# Reviewing a minibinder against a Rhodopseudomonas MaoC-like dehydratase

The target was a MaoC-like dehydratase from Rhodopseudomonas, possibly a single domain of it. The site comprised an exposed strand edge, neighbouring helices and nearby loops.

Target sequence: MTLLTFEDFPPGHFGHFGPRRVTREEITAFAAEFDPQPMHLDERAAASSMLKGLSGSGWHLCSIMMRMMYDGYIKNTASLGSPGVNEMRWMAPFRPGDDLTIDVEVVEARVSNSRPDTGIVTFKCYVRNGRGQMLCEMVSPIIIRRREAVANESN

Starting minibinder, 92 residues: DDFDDDDDGWTTRTYTFRFRDADGDDEFVATLTLAYRKNDDGNDEYKMSFQVRNADDGDDDFFWWPFFDFFMQNIRRFSDLFFDFFNDVASS

Computed backbone of the complex, before any changes:
Amino acid sequence: MTLLTFEDFPPGHFGHFGPRRVTREEITAFAAEFDPQPMHLDERAAASSMLKGLSGSGWHLCSIMMRMMYDGYIKNTASLGSPGVNEMRWMAPFRPGDDLTIDVEVVEARVSNSRPDTGIVTFKCYVRNGRGQMLCEMVSPIIIRRREAVANESN
Amino acid sequence: DDFDDDDDGWTTRTYTFRFRDADGDDEFVATLTLAYRKNDDGNDEYKMSFQVRNADDGDDDFFWWPFFDFFMQNIRRFSDLFFDFFNDVASS
């Protein structure tokens, strides 16, 4: 089993993942528990809202993006976590029935000055629906161990 | 209003949270920034950033942090803050 390490993430296009179908049921379930705004729960209320129809919570989209990154590559990466999200930008709502895809780009990769056995890789993730419409983009750093550090620990 | 405008026309609101880990050894500072603008095409855009740092440790490059657990445990609070921000910018 080959675990991805810092050296596997040079700047540039990294990967494309999905599709991930979103359902009305998951949209309303997430909203009912975590973000119970009427535009995410009720068709009638949503139709008269600024979003102009039933749509998923922006926080739900963030969670879906993180899961798609995890399933795509993070699960097989020597990750030590992340200090957060540098920026997430929502440009359009996602809707029941959308087939979400992500494109992942490495924006920057640098060895940590204070912890030279690790690197910091900044990913930019773009989310599109099945029609190719850009819904969201997220920039976030992930702290990833270098190959030498992983190899030494295994022994 | 306590909004910040930047060079690209973003209206911004920032929230700061201070907390300690379960052992009480480290203090963390989380910053949530929400922003809104109407872009050049006349469309609404929303932006968020969420950053966590160790307040007690000068080494900001490396720390273990249960970011996902903290984020999900507080997601209702973040949703309330976003909803308040959304209504404030829609009202102005």

All structures and binding effects here are model predictions, not experimental findings.

Initially, the binder's fourth strand paired with the target's backbone between Pro83 and Trp90, while its helix lay against target Phe34, Trp59 and Met66. Each variant was compared with the parent sequence, the best design up to that point. Mutations always refer to the binder.

## p.Tyr46Phe, p.Lys47Val and p.Val52Leu

This variant was predicted to bind worse and was dropped. All three positions lay on the pairing strand, and valine could not reproduce binder Lys47's salt bridge to target Glu87. The modelled pose was too uncertain to confirm that explanation.

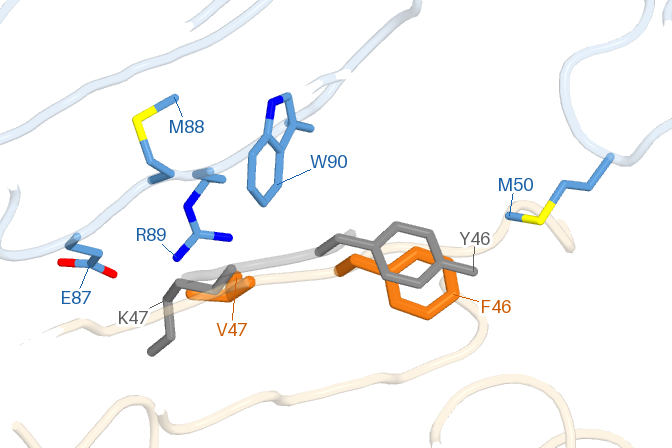
Mutations p.Lys47Val and p.Tyr46Phe near target Glu87, Arg89 and Trp90, with old side chains gray, new ones orange and target residues blue. Here and below, any dashes link polar atoms that lie close in one sampled model; some don't hold up in repeat predictions, and the text doesn't count them.

## p.Phe62Trp, p.Arg76Val and p.Phe82Tyr

The modelled interaction got weaker, so the parent stayed. Binder loop residue 62 traded packing on target Arg115 for a backbone hydrogen bond. In the helix, Val76 lost arginine's bond to the target Glu33 backbone and most contact with target Phe34, a plausible cost. Binder residue 82 remained peripheral.

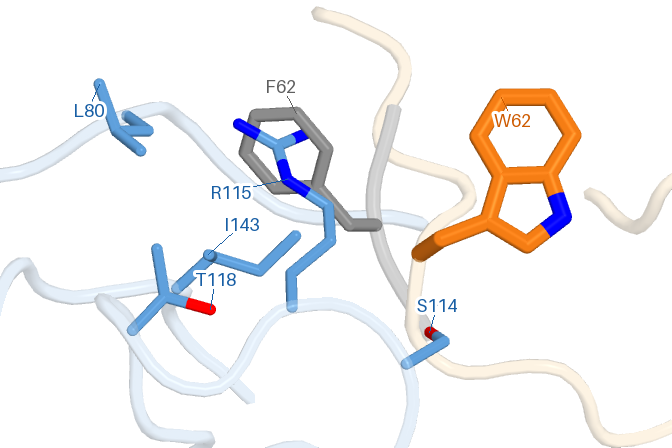
Mutation p.Phe62Trp near target Arg115 and Ile143.

## p.Glu45Arg and p.Val52Thr

These strand mutations were predicted to be neutral and were not kept. Binder residue 45 only grazed the target with either charge. Thr52, similar in shape to valine, preserved pairing with target Pro83 and added a hydrogen bond to its backbone, without net benefit.

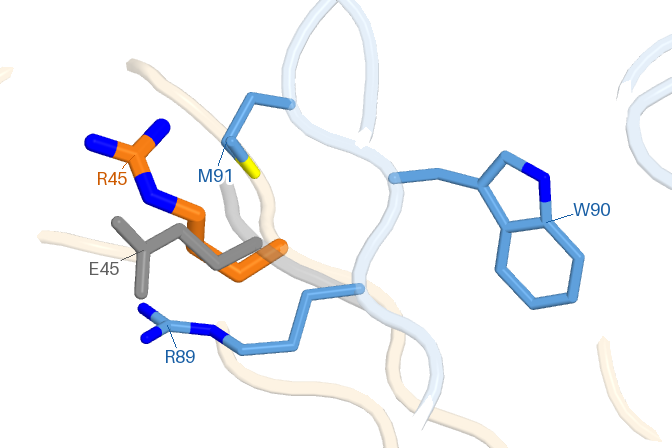
Mutation p.Glu45Arg near target Arg89, Trp90 and Met91.

## p.Tyr46Gln and p.Phe82Gln

Predicted to bind better, this variant became the parent sequence. Binder Gln46 maintained strand pairing with target Trp90. In the helix, Phe82 had scarcely reached target Trp59, whereas Gln82 packed against it and took over a hydrogen bond from binder Ser79. An amide suits tryptophan's ring NH, which may explain the gain, although neither mutation was tried alone.

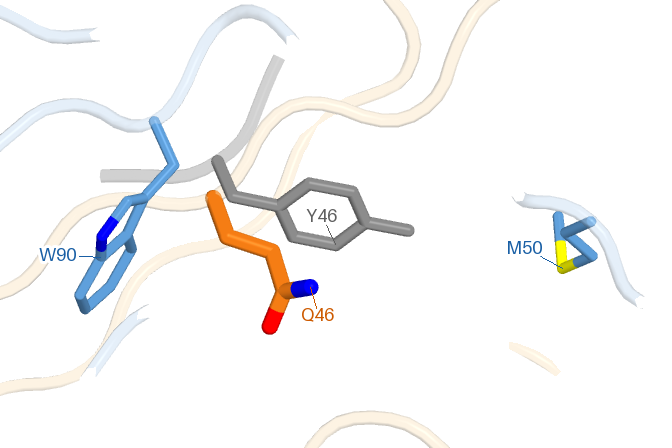
Mutation p.Tyr46Gln beside target Met50 and Trp90.

## p.Gln46Leu and p.Phe71His

The pair was predicted to be deleterious and was discarded. Binder Leu46 added packing on target Trp90, and helix residue His71 retained contact with target Trp59, Cys62 and Met66 while hydrogen-bonding to Ser63. The contacts did not explain the decline, though histidine may have been too polar for this greasy patch.

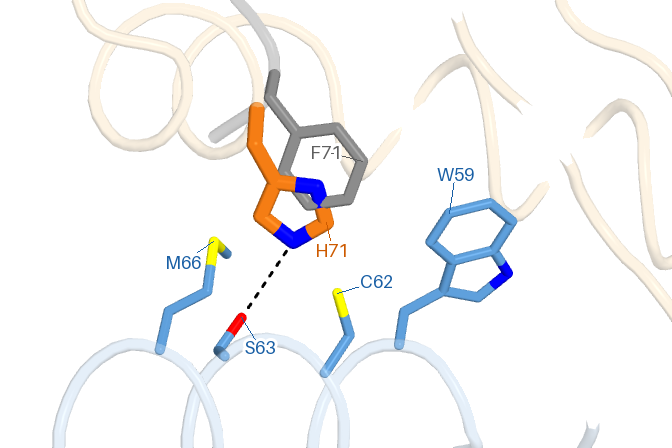
Mutation p.Phe71His among target Trp59, Cys62, Ser63 and Met66.

## p.Phe68Tyr and p.Phe70Leu

This variant was expected to be a stronger binder, and both helix mutations were carried forward. Binder residue 68 still rested on target Met66, and residue 70 still lacked stable contact. Binder loop residues Asp59 and Asp61 gained hydrogen bonds to target Ser114 and Asn113, respectively, so the benefit may have been indirect.

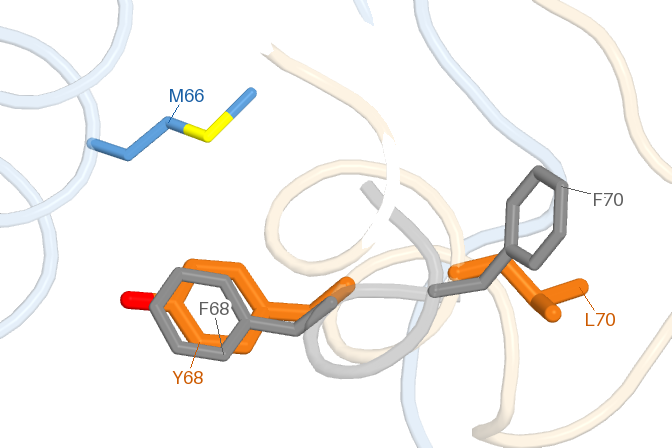
Mutations p.Phe68Tyr and p.Phe70Leu, shown with target Met66.

## p.Gln82Phe and p.Phe83Asp

The modelled interaction got much weaker, and the parent was retained. In the binder helix, Phe82 forfeited the hydrogen bond to target Trp59. Asp83 exchanged packing on target Gln37 for a hydrogen bond, but brought negative charge near target Asp35, probably causing repulsion.

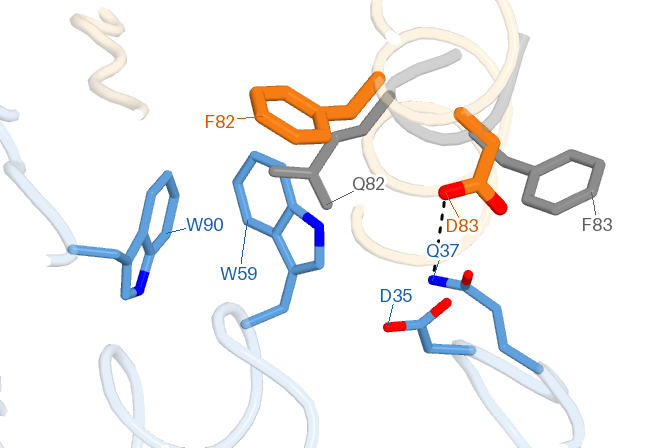
Mutations p.Gln82Phe and p.Phe83Asp near target Asp35, Gln37 and Trp59.

## p.Phe62Tyr and p.Gln82Phe

This combination was inferior by the score and was set aside. Binder Tyr62 only brushed target Arg115, where phenylalanine had packed, and Phe82 again lacked the bond to target Trp59. The milder decline suggested that Asp83 had added to the previous variant's penalty.

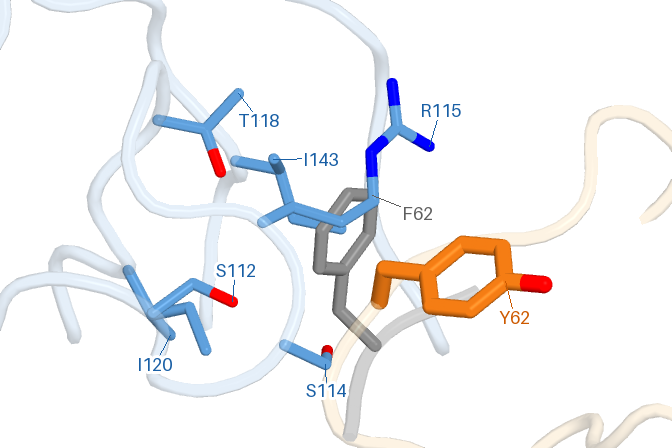
Mutation p.Phe62Tyr near target Ser114, Arg115 and Ile143.

## p.Phe71Met and p.Phe78Tyr

These helix mutations were predicted to be deleterious and were not adopted. Both positions still touched target Trp59, but binder Met71 lost target Cys62, and binder Asp61 lost its bonds to target Ser112 and Asn113. A flexible chain may have filled the patch less well than a ring.

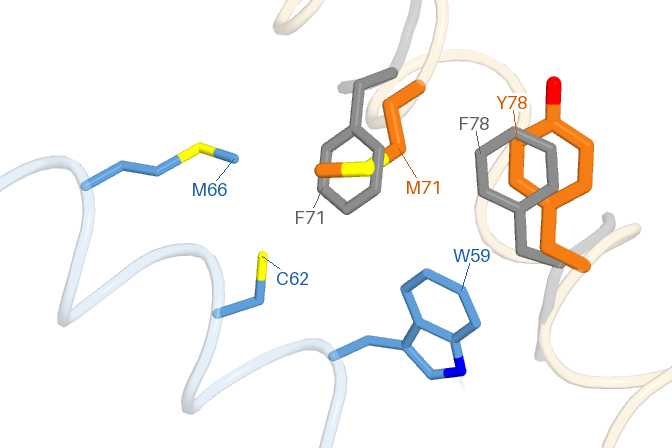
Mutations p.Phe71Met and p.Phe78Tyr beside target Trp59, Cys62 and Met66.

## p.Trp64Ala, p.Phe67Leu and p.Ile75Leu

The modelled interaction got stronger, making this the parent sequence. Binder Ala64 settled against target Leu80 and Gly81, where tryptophan had made only glancing contact, and neighbouring Trp65 gained a backbone bond to target Ser82. In the helix, Leu67 kept target Met66, Ser82 and Gly84 but lost Val85, while Leu75 preserved its aromatic contacts. Less bulk perhaps allowed a closer approach.

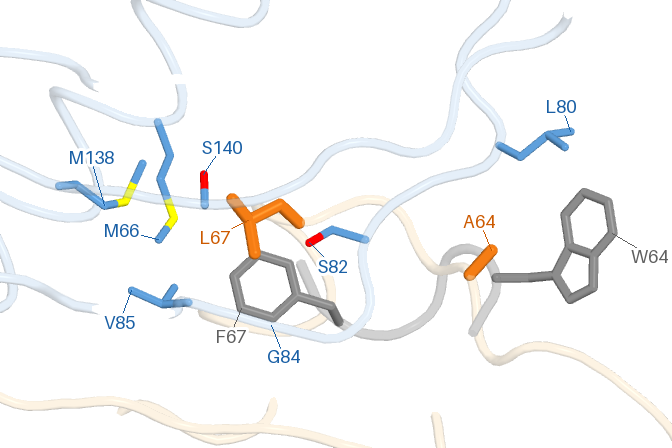
Mutations p.Phe67Leu and p.Trp64Ala near target Met66, Leu80 and Ser82, with the old binder laid onto the new pose.

## p.Ala64Ile and p.Tyr68Asp

Expected to be a weaker binder, this variant went no further. Binder Ile64 lost contact with target Leu80 and Gly81, and Asp68 lost tyrosine's packing on target Ser63 and Met66. A short, charged side chain was probably a poor partner for methionine.

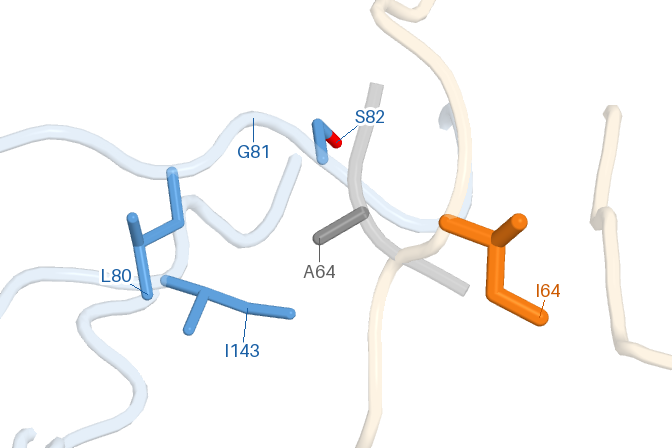
Mutation p.Ala64Ile near target Leu80, Gly81 and Ser82.

## p.Arg37Ala, p.Gln46Leu and p.Leu67Ala

This variant was predicted to bind worse, leaving the parent unchanged. On the binder strands, Ala37 removed a like charge near target Arg89, and Leu46 packed on target Trp90. However, Ala67 exchanged target Met66, Ser82 and Gly84 for Pro83, and binder Trp65 lost its backbone bond. Alanine was possibly too small there.

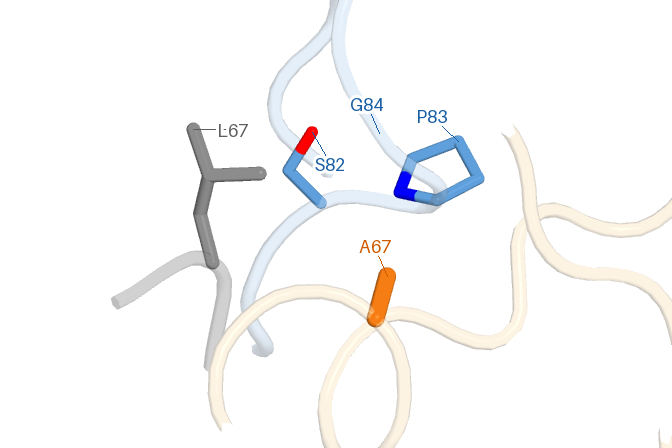
Mutation p.Leu67Ala near target Ser82, Pro83 and Gly84, with the old binder laid onto the new pose.

## p.Val52Ile and p.Leu75Ser

The pair was predicted to be strongly deleterious and was abandoned. Binder Ile52 maintained strand pairing with target Pro83. Leu75 had nestled among target Phe30, Phe34 and Trp59, whereas serine reached only Phe34. Underfilling this aromatic pocket with a polar residue was the likelier cause.

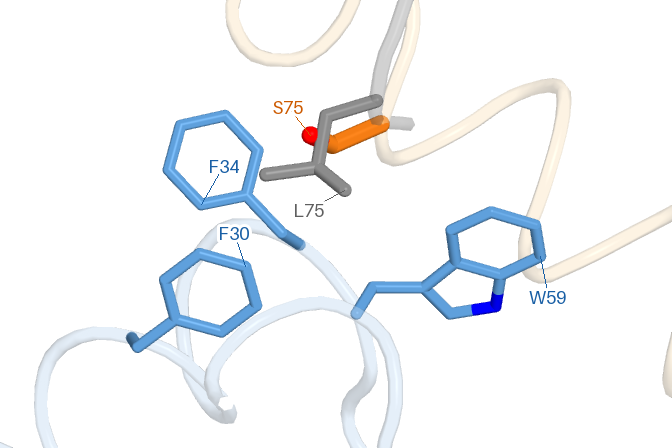
Mutation p.Leu75Ser facing target Phe30, Phe34 and Trp59.

## p.Gln51Asn and p.Leu81Ala

Superior by the score, this variant became the parent sequence. Binder strand residue 51 gave up its hydrogen bond to target Asn86 and only skimmed Pro83 and Gly84. Helix residue 81 had no lasting contact before or after. Binder Leu70 gained packing on target Pro83, but the contacts offered no clear explanation.

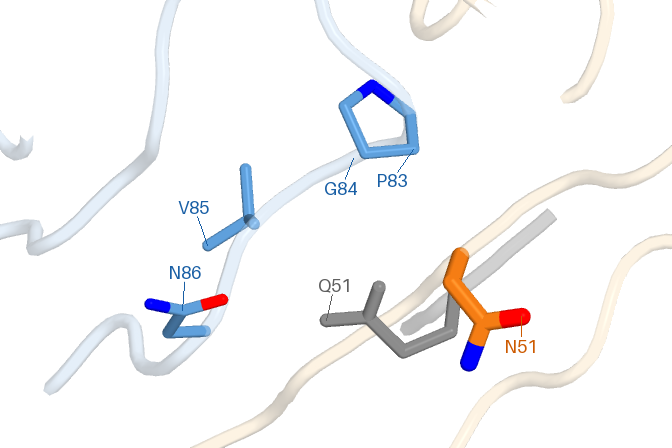
Mutation p.Gln51Asn alongside target Pro83 through Asn86.

## p.Asn51Val and p.Ala64Lys

Predicted binding was essentially unchanged, so the parent stayed. Binder Val51 packed on target Pro83, while Lys64 lost alanine's contact with target Gly81 and Ser82. These effects may have cancelled, or both positions may have been tolerant.

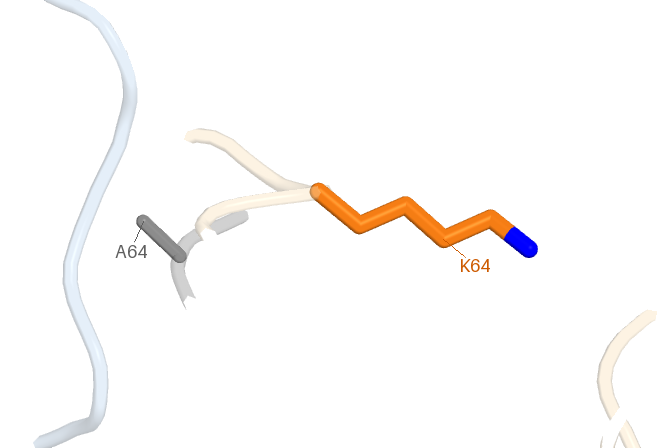
Mutation p.Ala64Lys, with the old binder laid onto the new pose and no target residue close enough to draw.

## p.Phe71Tyr and p.Arg76Lys

These helix mutations were predicted to be neutral and were not retained. Binder Tyr71 preserved the ring's packing and added a hydrogen bond to the target Trp59 backbone. Lys76 replaced arginine's bond to the target Glu33 backbone with packing on target Phe34, possibly an even trade overall.

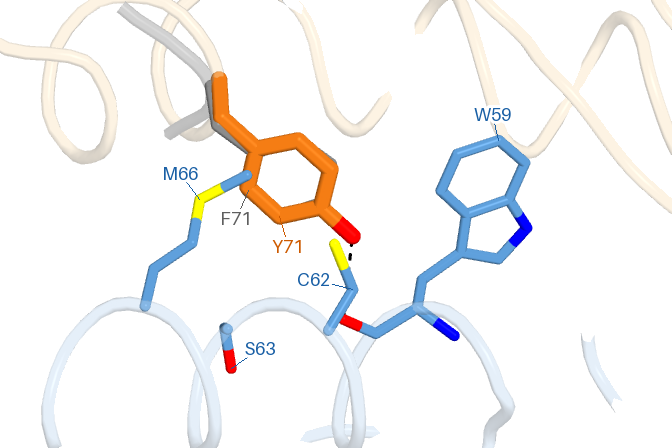
Mutation p.Phe71Tyr among target Trp59, Cys62, Ser63 and Met66.

## The best design and what the predictions favored

The best design was predicted to bind far better than the start, with a confidently modelled interface. It carried p.Tyr46Gln, p.Gln51Asn, p.Trp64Ala, p.Phe67Leu, p.Phe68Tyr, p.Phe70Leu, p.Ile75Leu, p.Leu81Ala and p.Phe82Gln.

Final sequence: DDFDDDDDGWTTRTYTFRFRDADGDDEFVATLTLAYRKNDDGNDEQKMSFNVRNADDGDDDFFAWPLYDLFMQNLRRFSDAQFDFFNDVASS

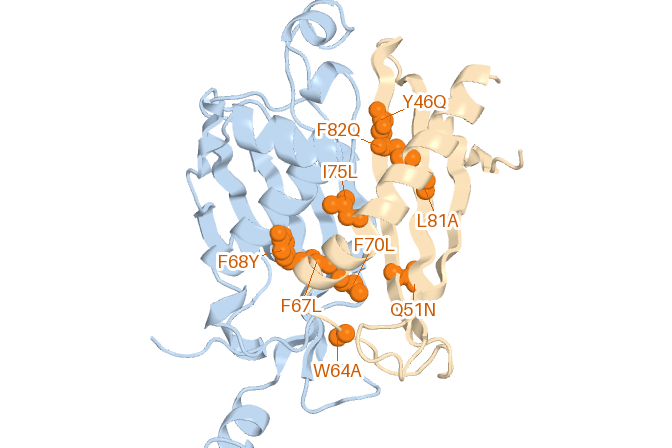
The final complex, with the target pale blue, the binder pale orange and side chains differing from the start as orange spheres.

Because mutations came in groups, individual preferences remained inferences. The predictions favored a binder strand pairing through residues 46, 48, 50 and 52 with target Trp90, Met88, Val85 and Pro83, supported by binder Lys47 opposite target Glu87.

On the binder helix, they favored leucine at 75 in the aromatic pocket, phenylalanine or tyrosine at 71, and leucine at 67 and tyrosine at 68 against target Met66. Glutamine at 82 suited target Trp59, and a long basic residue suited binder position 76. In the binder loop, phenylalanine at 62 was preferred against target Arg115, and alanine fitted at 64, although lysine appeared tolerable.

The predictions argued against small or polar replacements in the hydrophobic contacts, and against acidic residues facing target Asp35 or Met66. Extra hydrogen bonds alone did not reliably improve predicted binding.